Target, a DUF1652 domain-containing protein from Pseudomonas: MLSTLELRHLIESAFLPLSCECRIDPGGSLHAQIFEPVTGRVELLVTGIPASSLSGNLAITKLIGDIRHDLKATHERRGLQRIR

Starting design, a 94-residue minibinder: PSPEDMRALEALLGYAERLRAFYERERRERPLLRPDADEALLVANFSINAVKELMQLGPEQGDFIRSLIGFLVDWNVAMFAYYMRTRRRVEANQ

The two are predicted to dock like this:
Amino acid sequence: MLSTLELRHLIESAFLPLSCECRIDPGGSLHAQIFEPVTGRVELLVTGIPASSLSGNLAITKLIGDIRHDLKATHERRGLQRIR
Amino acid sequence: PSPEDMRALEALLGYAERLRAFYERERRERPLLRPDADEALLVANFSINAVKELMQLGPEQGDFIRSLIGFLVDWNVAMFAYYMRTRRRVEANQ
């Protein structure tokens, strides 16, 4: 069984070379901010994931895979610059 | 899994097990890098367990299996590159 610290480390390592800051709030919700480490630009923000839903290896793997899918979709839209 | 997906899972399992062995040796031989090796071991061990769970799924879940194989490969490749960059930096400072 993964500790809270181990879960955070796994998630934070899953998006290299992008950086990830992961926290679990007192209410048990997991929040992850994925950002480009040189510029600090936030690439994706994930909030409100119940940490209790991440009790198995496949659940954790699926979450990370879903986040990576969302990052890929965001990258594909990057061709249009947002209003500054 | 399909026979093709099972072959891919077996290859990934072997890769993750070789990474685990590598990081275990690193942990023993490079005390200054022990926290970094422990972090890398966490990823390798997680991947081994995840692959074993994927091996239990039916062939109807093939798209899910292949998606996660790709992710697990990318993760372990990135972790190894990150670990080796860190080791190079630490050893340059000695």
């Amino acid at each position: 069984m993964l500790s809270t610290l181990e879960l955070r480390h796994l998630i934070e390592s899953a998006f290299l070379p992008l950086s990830c800051e992961c926290r679990i709030d007192p209410g048990g919700s997991l929040h992850a901010q994925i950002f480009e480490p040189v510029t600090g630009r936030v690439e994706l923000l994930v909030t409100g994931i119940p940490a209790s839903s991440l009790s198995g290896n496949l659940a954790i793997t699926k979450l990370i895979g879903d986040i990576r899918h969302d990052l890929k979709a965001t990258h594909e839209r990057r061709g249009l610059q947002r209003i500054r | 899994p399909s026979p093709e997906d099972m072959r891919a899972l077996e290859a990934l399992l072997g890769y993750a097990e070789r990474l685990r062995a590598f990081y275990e040796r690193e942990r023993r031989e490079r005390p200054l890098l022990r926290p970094d090796a422990d972090e890398a071991l966490l990823v390798a061990n997680f991947s081994i367990n995840a692959v074993k769970e994927l091996m239990q799924l039916g062939p109807e879940q093939g798209d899910f299996i292949r998606s996660l194989i790709g992710f697990l490969v990318d993760w372990n490749v990135a972790m190894f590159a990150y670990y080796m960059r860190t080791r190079r930096r630490v050893e340059a400072n000695q």

The site was largely helical. From binder helix 2, Leu42 and Phe46 met target Leu10, while Glu53 hydrogen-bonded to target Asn57. Binder helix 3 lay along target Thr61, Ile64 and Arg68 and reached a target loop at Leu16. All structures and outcomes here were computed, and none was checked by experiment.

## Round 1

Carrying Glu39Asn/Phe46Gln/Glu53Phe, the complex was predicted to be far less stable than with the starting design. Binder Phe46 had rested against target Leu10, Asn57, Ile60 and Thr61. The variant could not be placed reliably, so the loss of this ring, or of binder Glu53's hydrogen bonds, was only a possible cause.

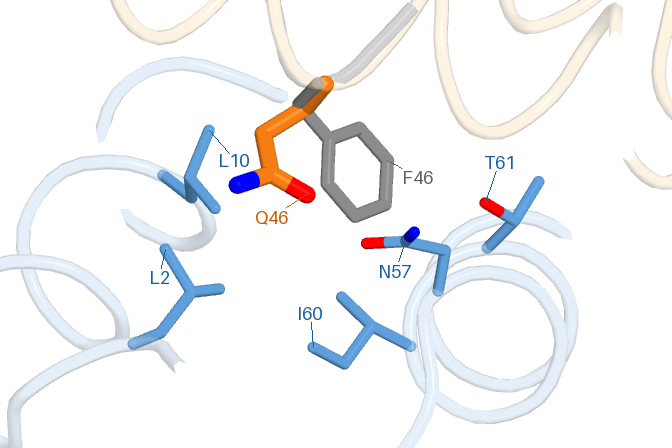
Phe46Gln overlaid on the earlier pose near target Leu10, Asn57 and Ile60, with the old side chain gray, the new one orange and target residues blue. These views use one predicted model apiece and draw its polar contacts as dashes; the description keeps to bonds found in a majority of the models.

## Round 2

Grafting Phe46His/Glu53Arg/Leu68Tyr onto the starting design greatly loosened its predicted grip. No dependable pose emerged. The binder had exchanged Phe46 for a more polar ring, reversed a charge beside target Asn57 and added bulk beside target Thr61, any of which might have hurt.

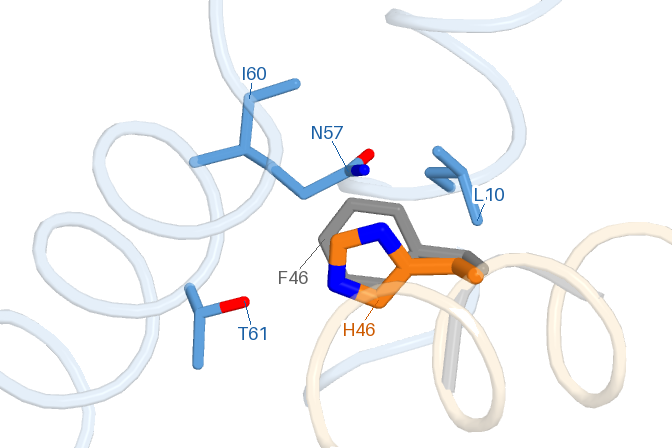
Phe46His overlaid on the earlier pose, with target Leu10, Asn57, Ile60 and Thr61.

## Round 3

With Phe71Glu, the binder was predicted to bind far more tightly. The ring had touched target Thr61, Ile64 and Arg68, whereas glutamate sat against target Gly65, and binder Phe64 and Leu68 now reached target Leu58. An acid plausibly suited the positive charge of target Arg68, although it formed no salt bridge here. This became the current lead.

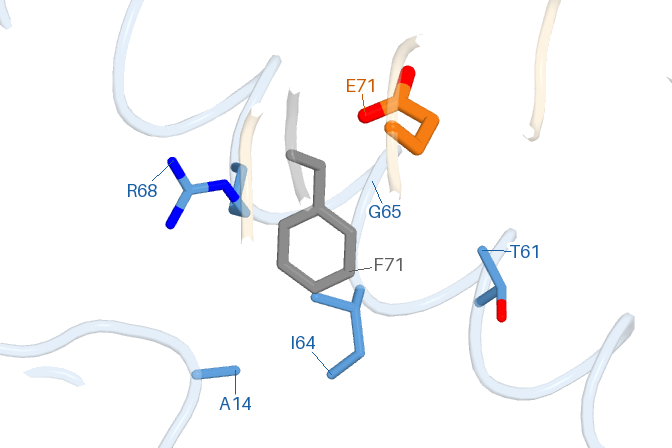
Phe71Glu with target Thr61, Ile64, Gly65 and Arg68.

## Round 4

Note on Glu39Leu/Phe46Asp/Leu68Phe: predicted binding went down sharply. The model settled on no convincing arrangement. Binder Phe46 had been nestled among target Leu2, Leu10 and Ile60, where burying a charge would probably be costly, though the other substitutions may have contributed.

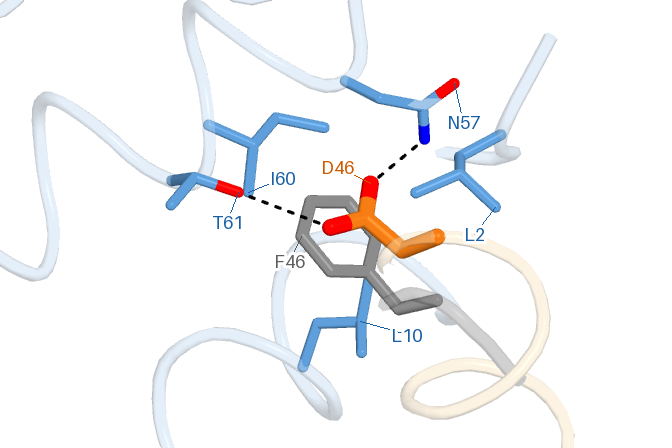
Phe46Asp with target Leu2, Leu10, Asn57 and Ile60.

## Round 5

In the Val43Tyr/Arg85His variant, predicted recognition of the target was much poorer. Valine had only grazed target Leu10; tyrosine pressed on target Leu10 and Ala14, and binder Trp75 lost both, suggesting crowding. Histidine also gave up arginine's faint contact with target Pro17.

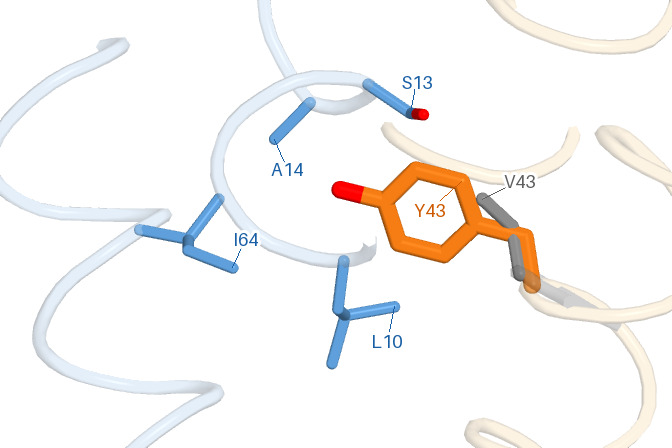
Val43Tyr with target Leu10, Ser13, Ala14 and Ile64.

## Round 6

Carrying Ala50Leu, the modelled complex appeared far less stable than with the current lead. Leucine lay against target Asn57, Leu58 and Thr61, which alanine had only brushed. Binder Glu71 gained a salt bridge to target Arg68, but binder Glu39, Leu42 and Glu53 each lost a contact, as if the added bulk had shifted helix 2.

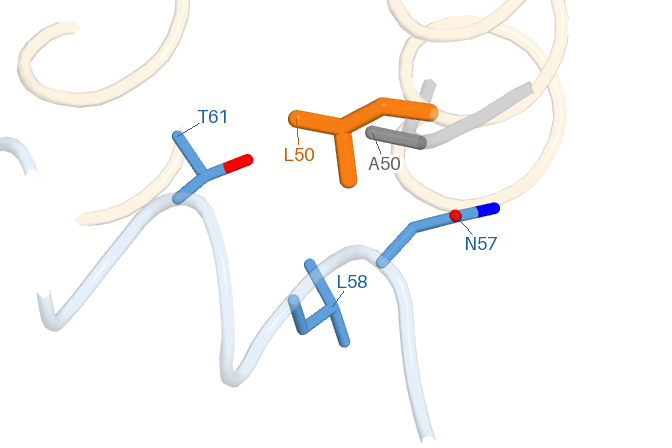
Ala50Leu with target Asn57, Leu58 and Thr61.

## Round 7

Grafting Ala50Val/Phe64Ile onto the current lead left its predicted grip about unchanged. Valine made firmer contact with target Asn57, while isoleucine lost phenylalanine's hold on target Leu58. A gain and a loss may have cancelled, and the pair was not kept.

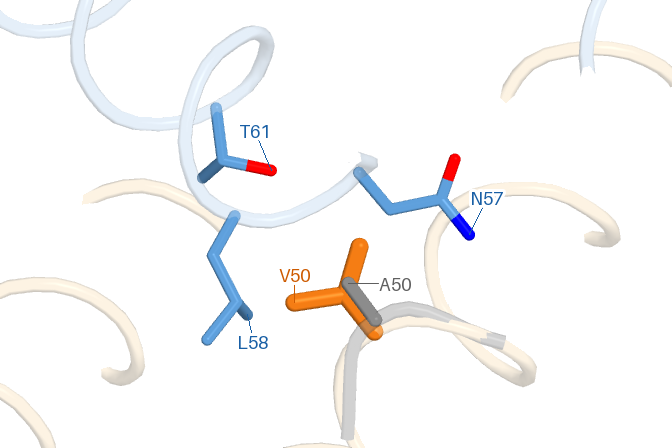
Ala50Val with target Asn57, Leu58 and Thr61.

## Round 8

With Glu39Arg/Trp75Met, the binder was predicted to bind more tightly. Where glutamate had simply touched target Ser13, arginine hydrogen-bonded to it and to the backbone of target Glu12, and reached target Leu16. Methionine kept tryptophan's contact with target Ile64 but not those with Leu10 and Ala14. Neither substitution could be credited alone, and both entered the current lead.

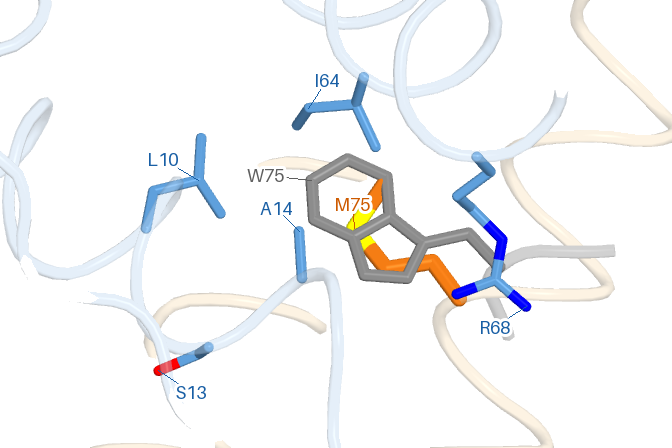
Trp75Met with target Leu10, Ser13, Ala14 and Ile64.

## Round 9

Note on Met79Arg: predicted binding stayed roughly put. Both side chains leaned on target Leu16, arginine presumably through its hydrocarbon stem. Binder Arg39 lost its hydrogen bonds to the target, hinting that they were dispensable or compensated. The current lead kept methionine.

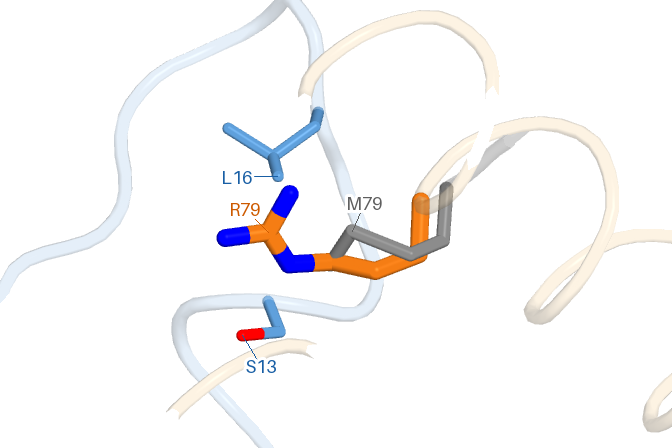
Met79Arg with target Ser13 and Leu16.

## Round 10

In the Leu68Phe/Tyr82Trp variant, computed recognition was much poorer. Binder position 68 still met target Leu58, Thr61 and Lys62, and position 82 still met target Leu16. Small gains and losses elsewhere did not explain the drop.

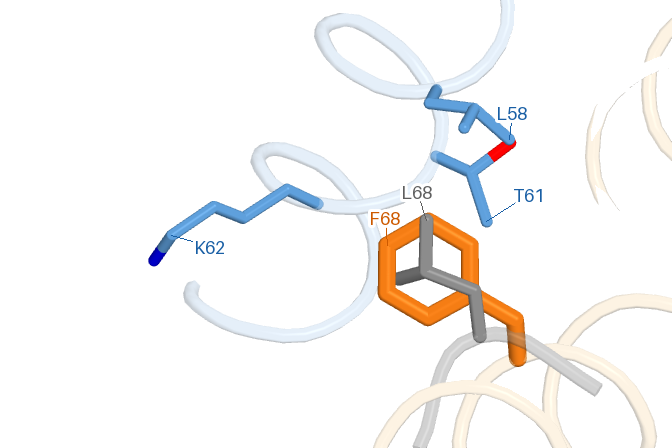
Leu68Phe with target Leu58, Thr61 and Lys62.

## Round 11

Carrying Leu54Lys/Leu68Gln/Met75Trp, the complex was predicted to be far less stable. Both leucines had covered target Leu58, and their polar replacements largely withdrew from it, a likely cost. Tryptophan hydrogen-bonded to target Ser13 while binder Arg39 ceased to, perhaps through competition.

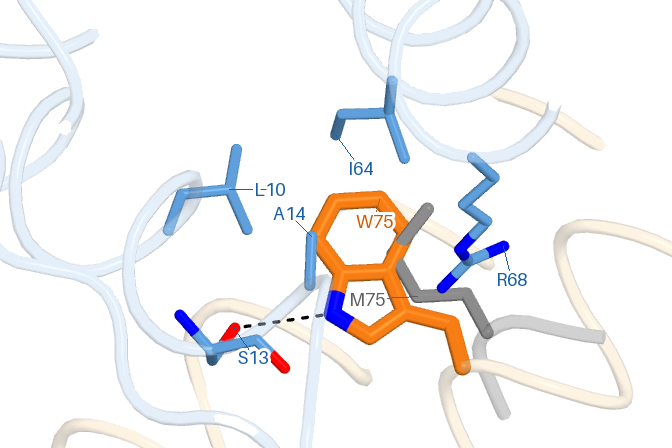
Met75Trp with target Leu10, Ser13, Ala14 and Ile64.

## Round 12

Grafting Phe46Tyr onto the current lead greatly weakened its predicted grip. The ring stayed among target Leu2, Leu10 and Ile60 and added hydrogen bonds to target Thr61 and the backbone of target Asn57. These apparently could not repay the cost of fitting a hydroxyl into a snug, mostly apolar pocket.

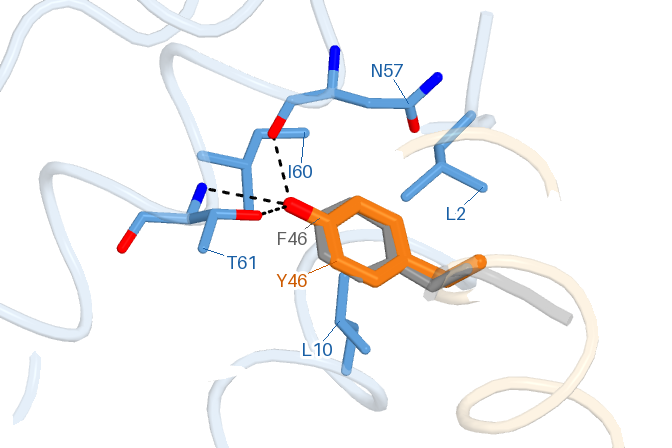
Phe46Tyr with target Leu10, Asn57, Ile60 and Thr61.

## Round 13

With Glu53Ser/Leu54Phe/Tyr82Leu, the binder was expected to bind less tightly. Serine preserved a hydrogen bond to target Asn57 without glutamate's packing, and leucine still touched target Leu16. Phenylalanine spread over target Leu58 and Thr61, possibly displacing binder Phe64 and Leu68, which both left target Leu58.

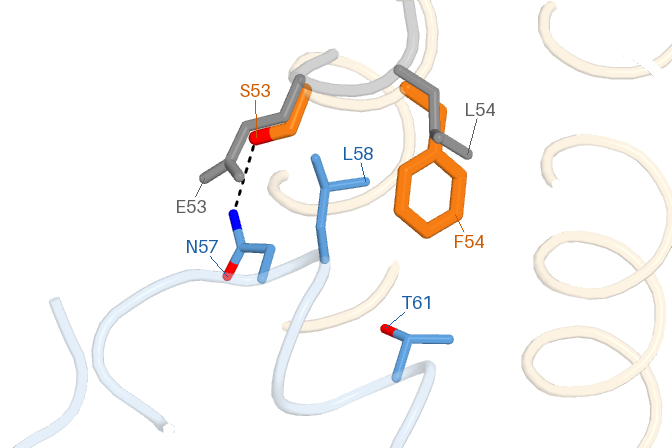
Glu53Ser/Leu54Phe with target Asn57, Leu58 and Thr61.

## Round 14

Note on Arg39Gln/Glu53Phe/Met79Thr: predicted binding fell steeply. The replaced residues had supplied hydrogen bonds to target Glu12, Ser13 and Asn57, and cover for target Leu16. With the variant's position uncertain, the cause could not be traced.

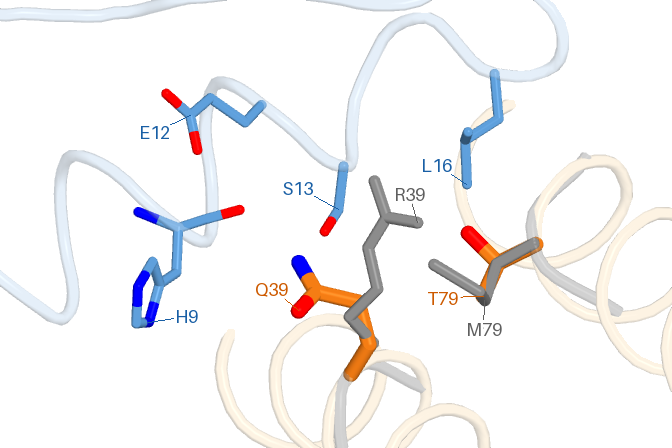
Arg39Gln/Met79Thr overlaid on the earlier pose, with target Glu12, Ser13 and Leu16.

## Round 15

In the Arg18Leu/Ala50Val/Ala81Pro variant, predicted recognition was better. Valine settled against target Asn57, while binder positions 18 and 81 made no lasting target contact before or after. Binder Met75 gained target Leu10 and Ala14, and binder Glu71 gained a backbone hydrogen bond with target Arg68. Proline may have adjusted helix 3, but its effect was not isolated. All three joined the current lead.

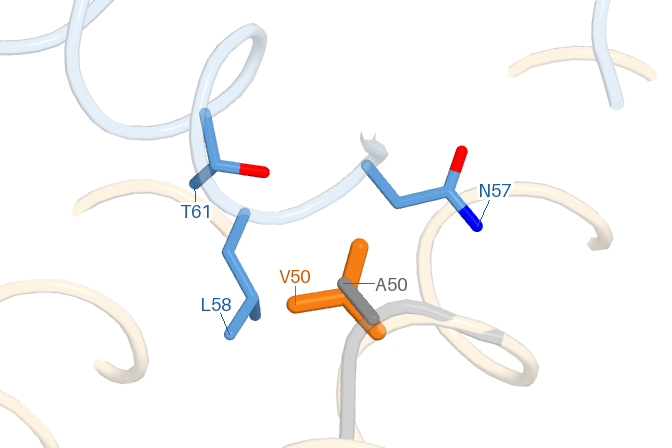
Ala50Val with target Asn57, Leu58 and Thr61.

## Round 16

Carrying Leu42Phe/Glu53Leu, the modelled complex appeared far less stable and had no well-defined pose. A ring might not fit where binder Leu42 had met target Glu6, His9 and Leu10, and a leucine side chain could not replace glutamate's hydrogen bond to target Asn57.

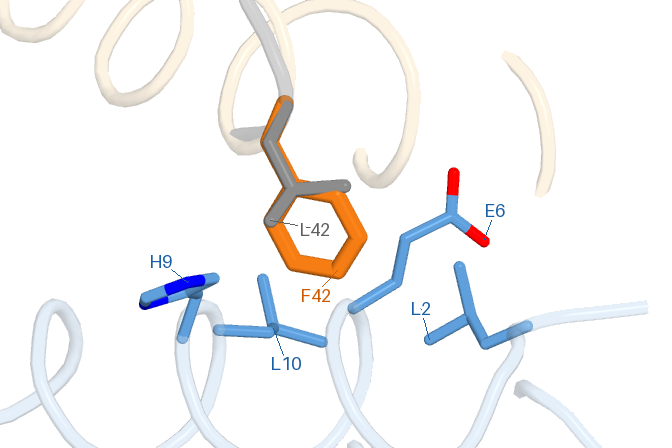
Leu42Phe overlaid on the earlier pose, with target Glu6, His9 and Leu10.

## Round 17

Grafting Arg39Trp onto the current lead loosened its predicted grip. Tryptophan touched more of the target and hydrogen-bonded to the backbone of target His9, but gave up arginine's bonds to target Glu12 and Ser13. Binder Glu71 also lost its backbone bond with target Arg68. A flexible, positive side chain may suit this polar patch better.

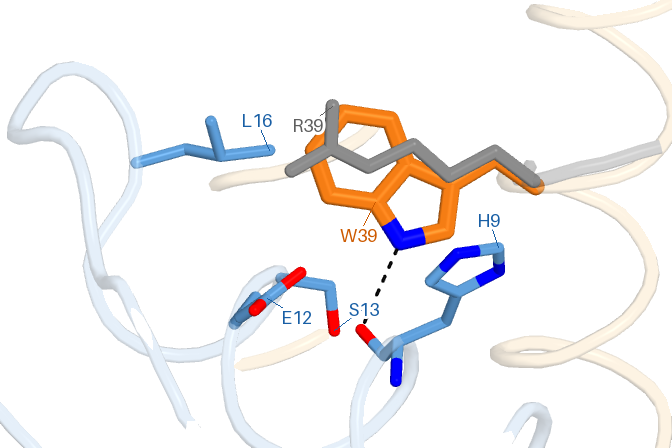
Arg39Trp with target His9, Glu12, Ser13 and Leu16.

## Round 18

With Phe46Arg/Asn49Gly, the binder was predicted to bind far less tightly, and its placement was unresolved. Arginine would bring charge into the apolar pocket. Binder Asn49 had scarcely reached target Asn57, but glycine could have destabilized helix 2.

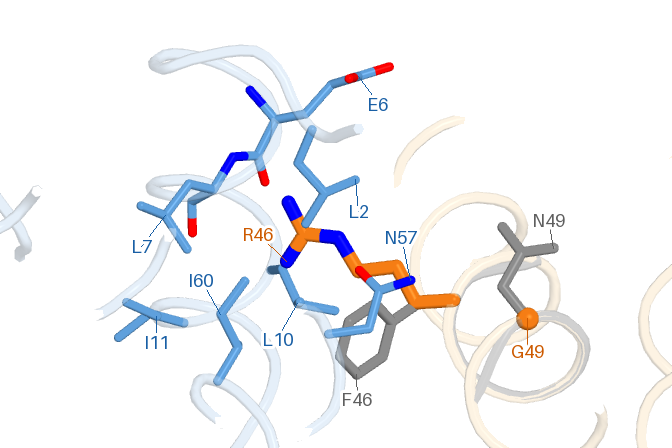
Phe46Arg/Asn49Gly overlaid on the earlier pose, with target Leu2, Leu10, Asn57 and Ile60.

## The resulting design

The best design came from round 15 and was predicted to bind far better than the start. It carried Arg18Leu/Glu39Arg/Ala50Val/Phe71Glu/Trp75Met/Ala81Pro.

Its sequence: PSPEDMRALEALLGYAELLRAFYERERRERPLLRPDADRALLVANFSINVVKELMQLGPEQGDFIRSLIGELVDMNVAMFPYYMRTRRRVEANQ

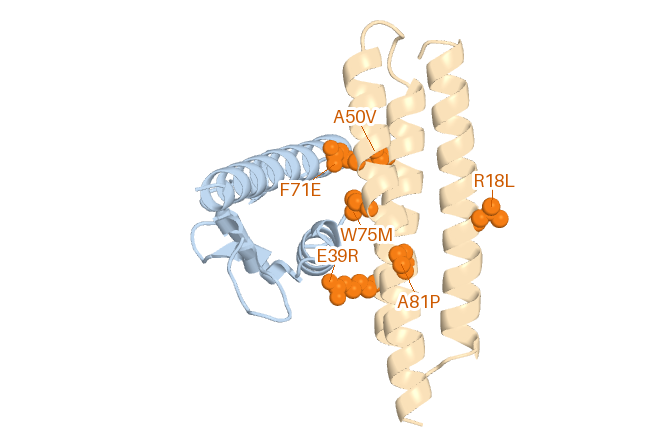
The whole final complex, with the target pale blue, the binder pale orange and side chains that differ from the start as orange spheres.

## What this target wants

The predictions favored an apolar center with polar edges. At the center, binder Phe46 filled the pocket of target Leu2, Leu10 and Ile60, flanked by binder Leu42, while binder Leu54, Phe64 and Leu68 covered target Leu58. At the edge, binder Glu71 near target Arg68 gave the only gain traceable to one substitution, and the two formed a salt bridge in the final model.

Support was less direct for a hydrogen-bonding Glu53 in the binder opposite target Asn57, and for binder Arg39 by target Glu12 and Ser13, paired with a flexible, apolar Met75. Binder position 50 accommodated alanine or valine, and position 79 tolerated either methionine or arginine against target Leu16.

On the binder, the predictions disfavored even an added hydroxyl at position 46, leucine at 50 and tryptophan at 39. Variants with larger rings at 42, 43, 54 or 68, or with polar residues at 54 and 68, also fared worse, though always in combination. Extra contacts alone did not ensure better predicted binding, particularly when neighboring residues lost theirs.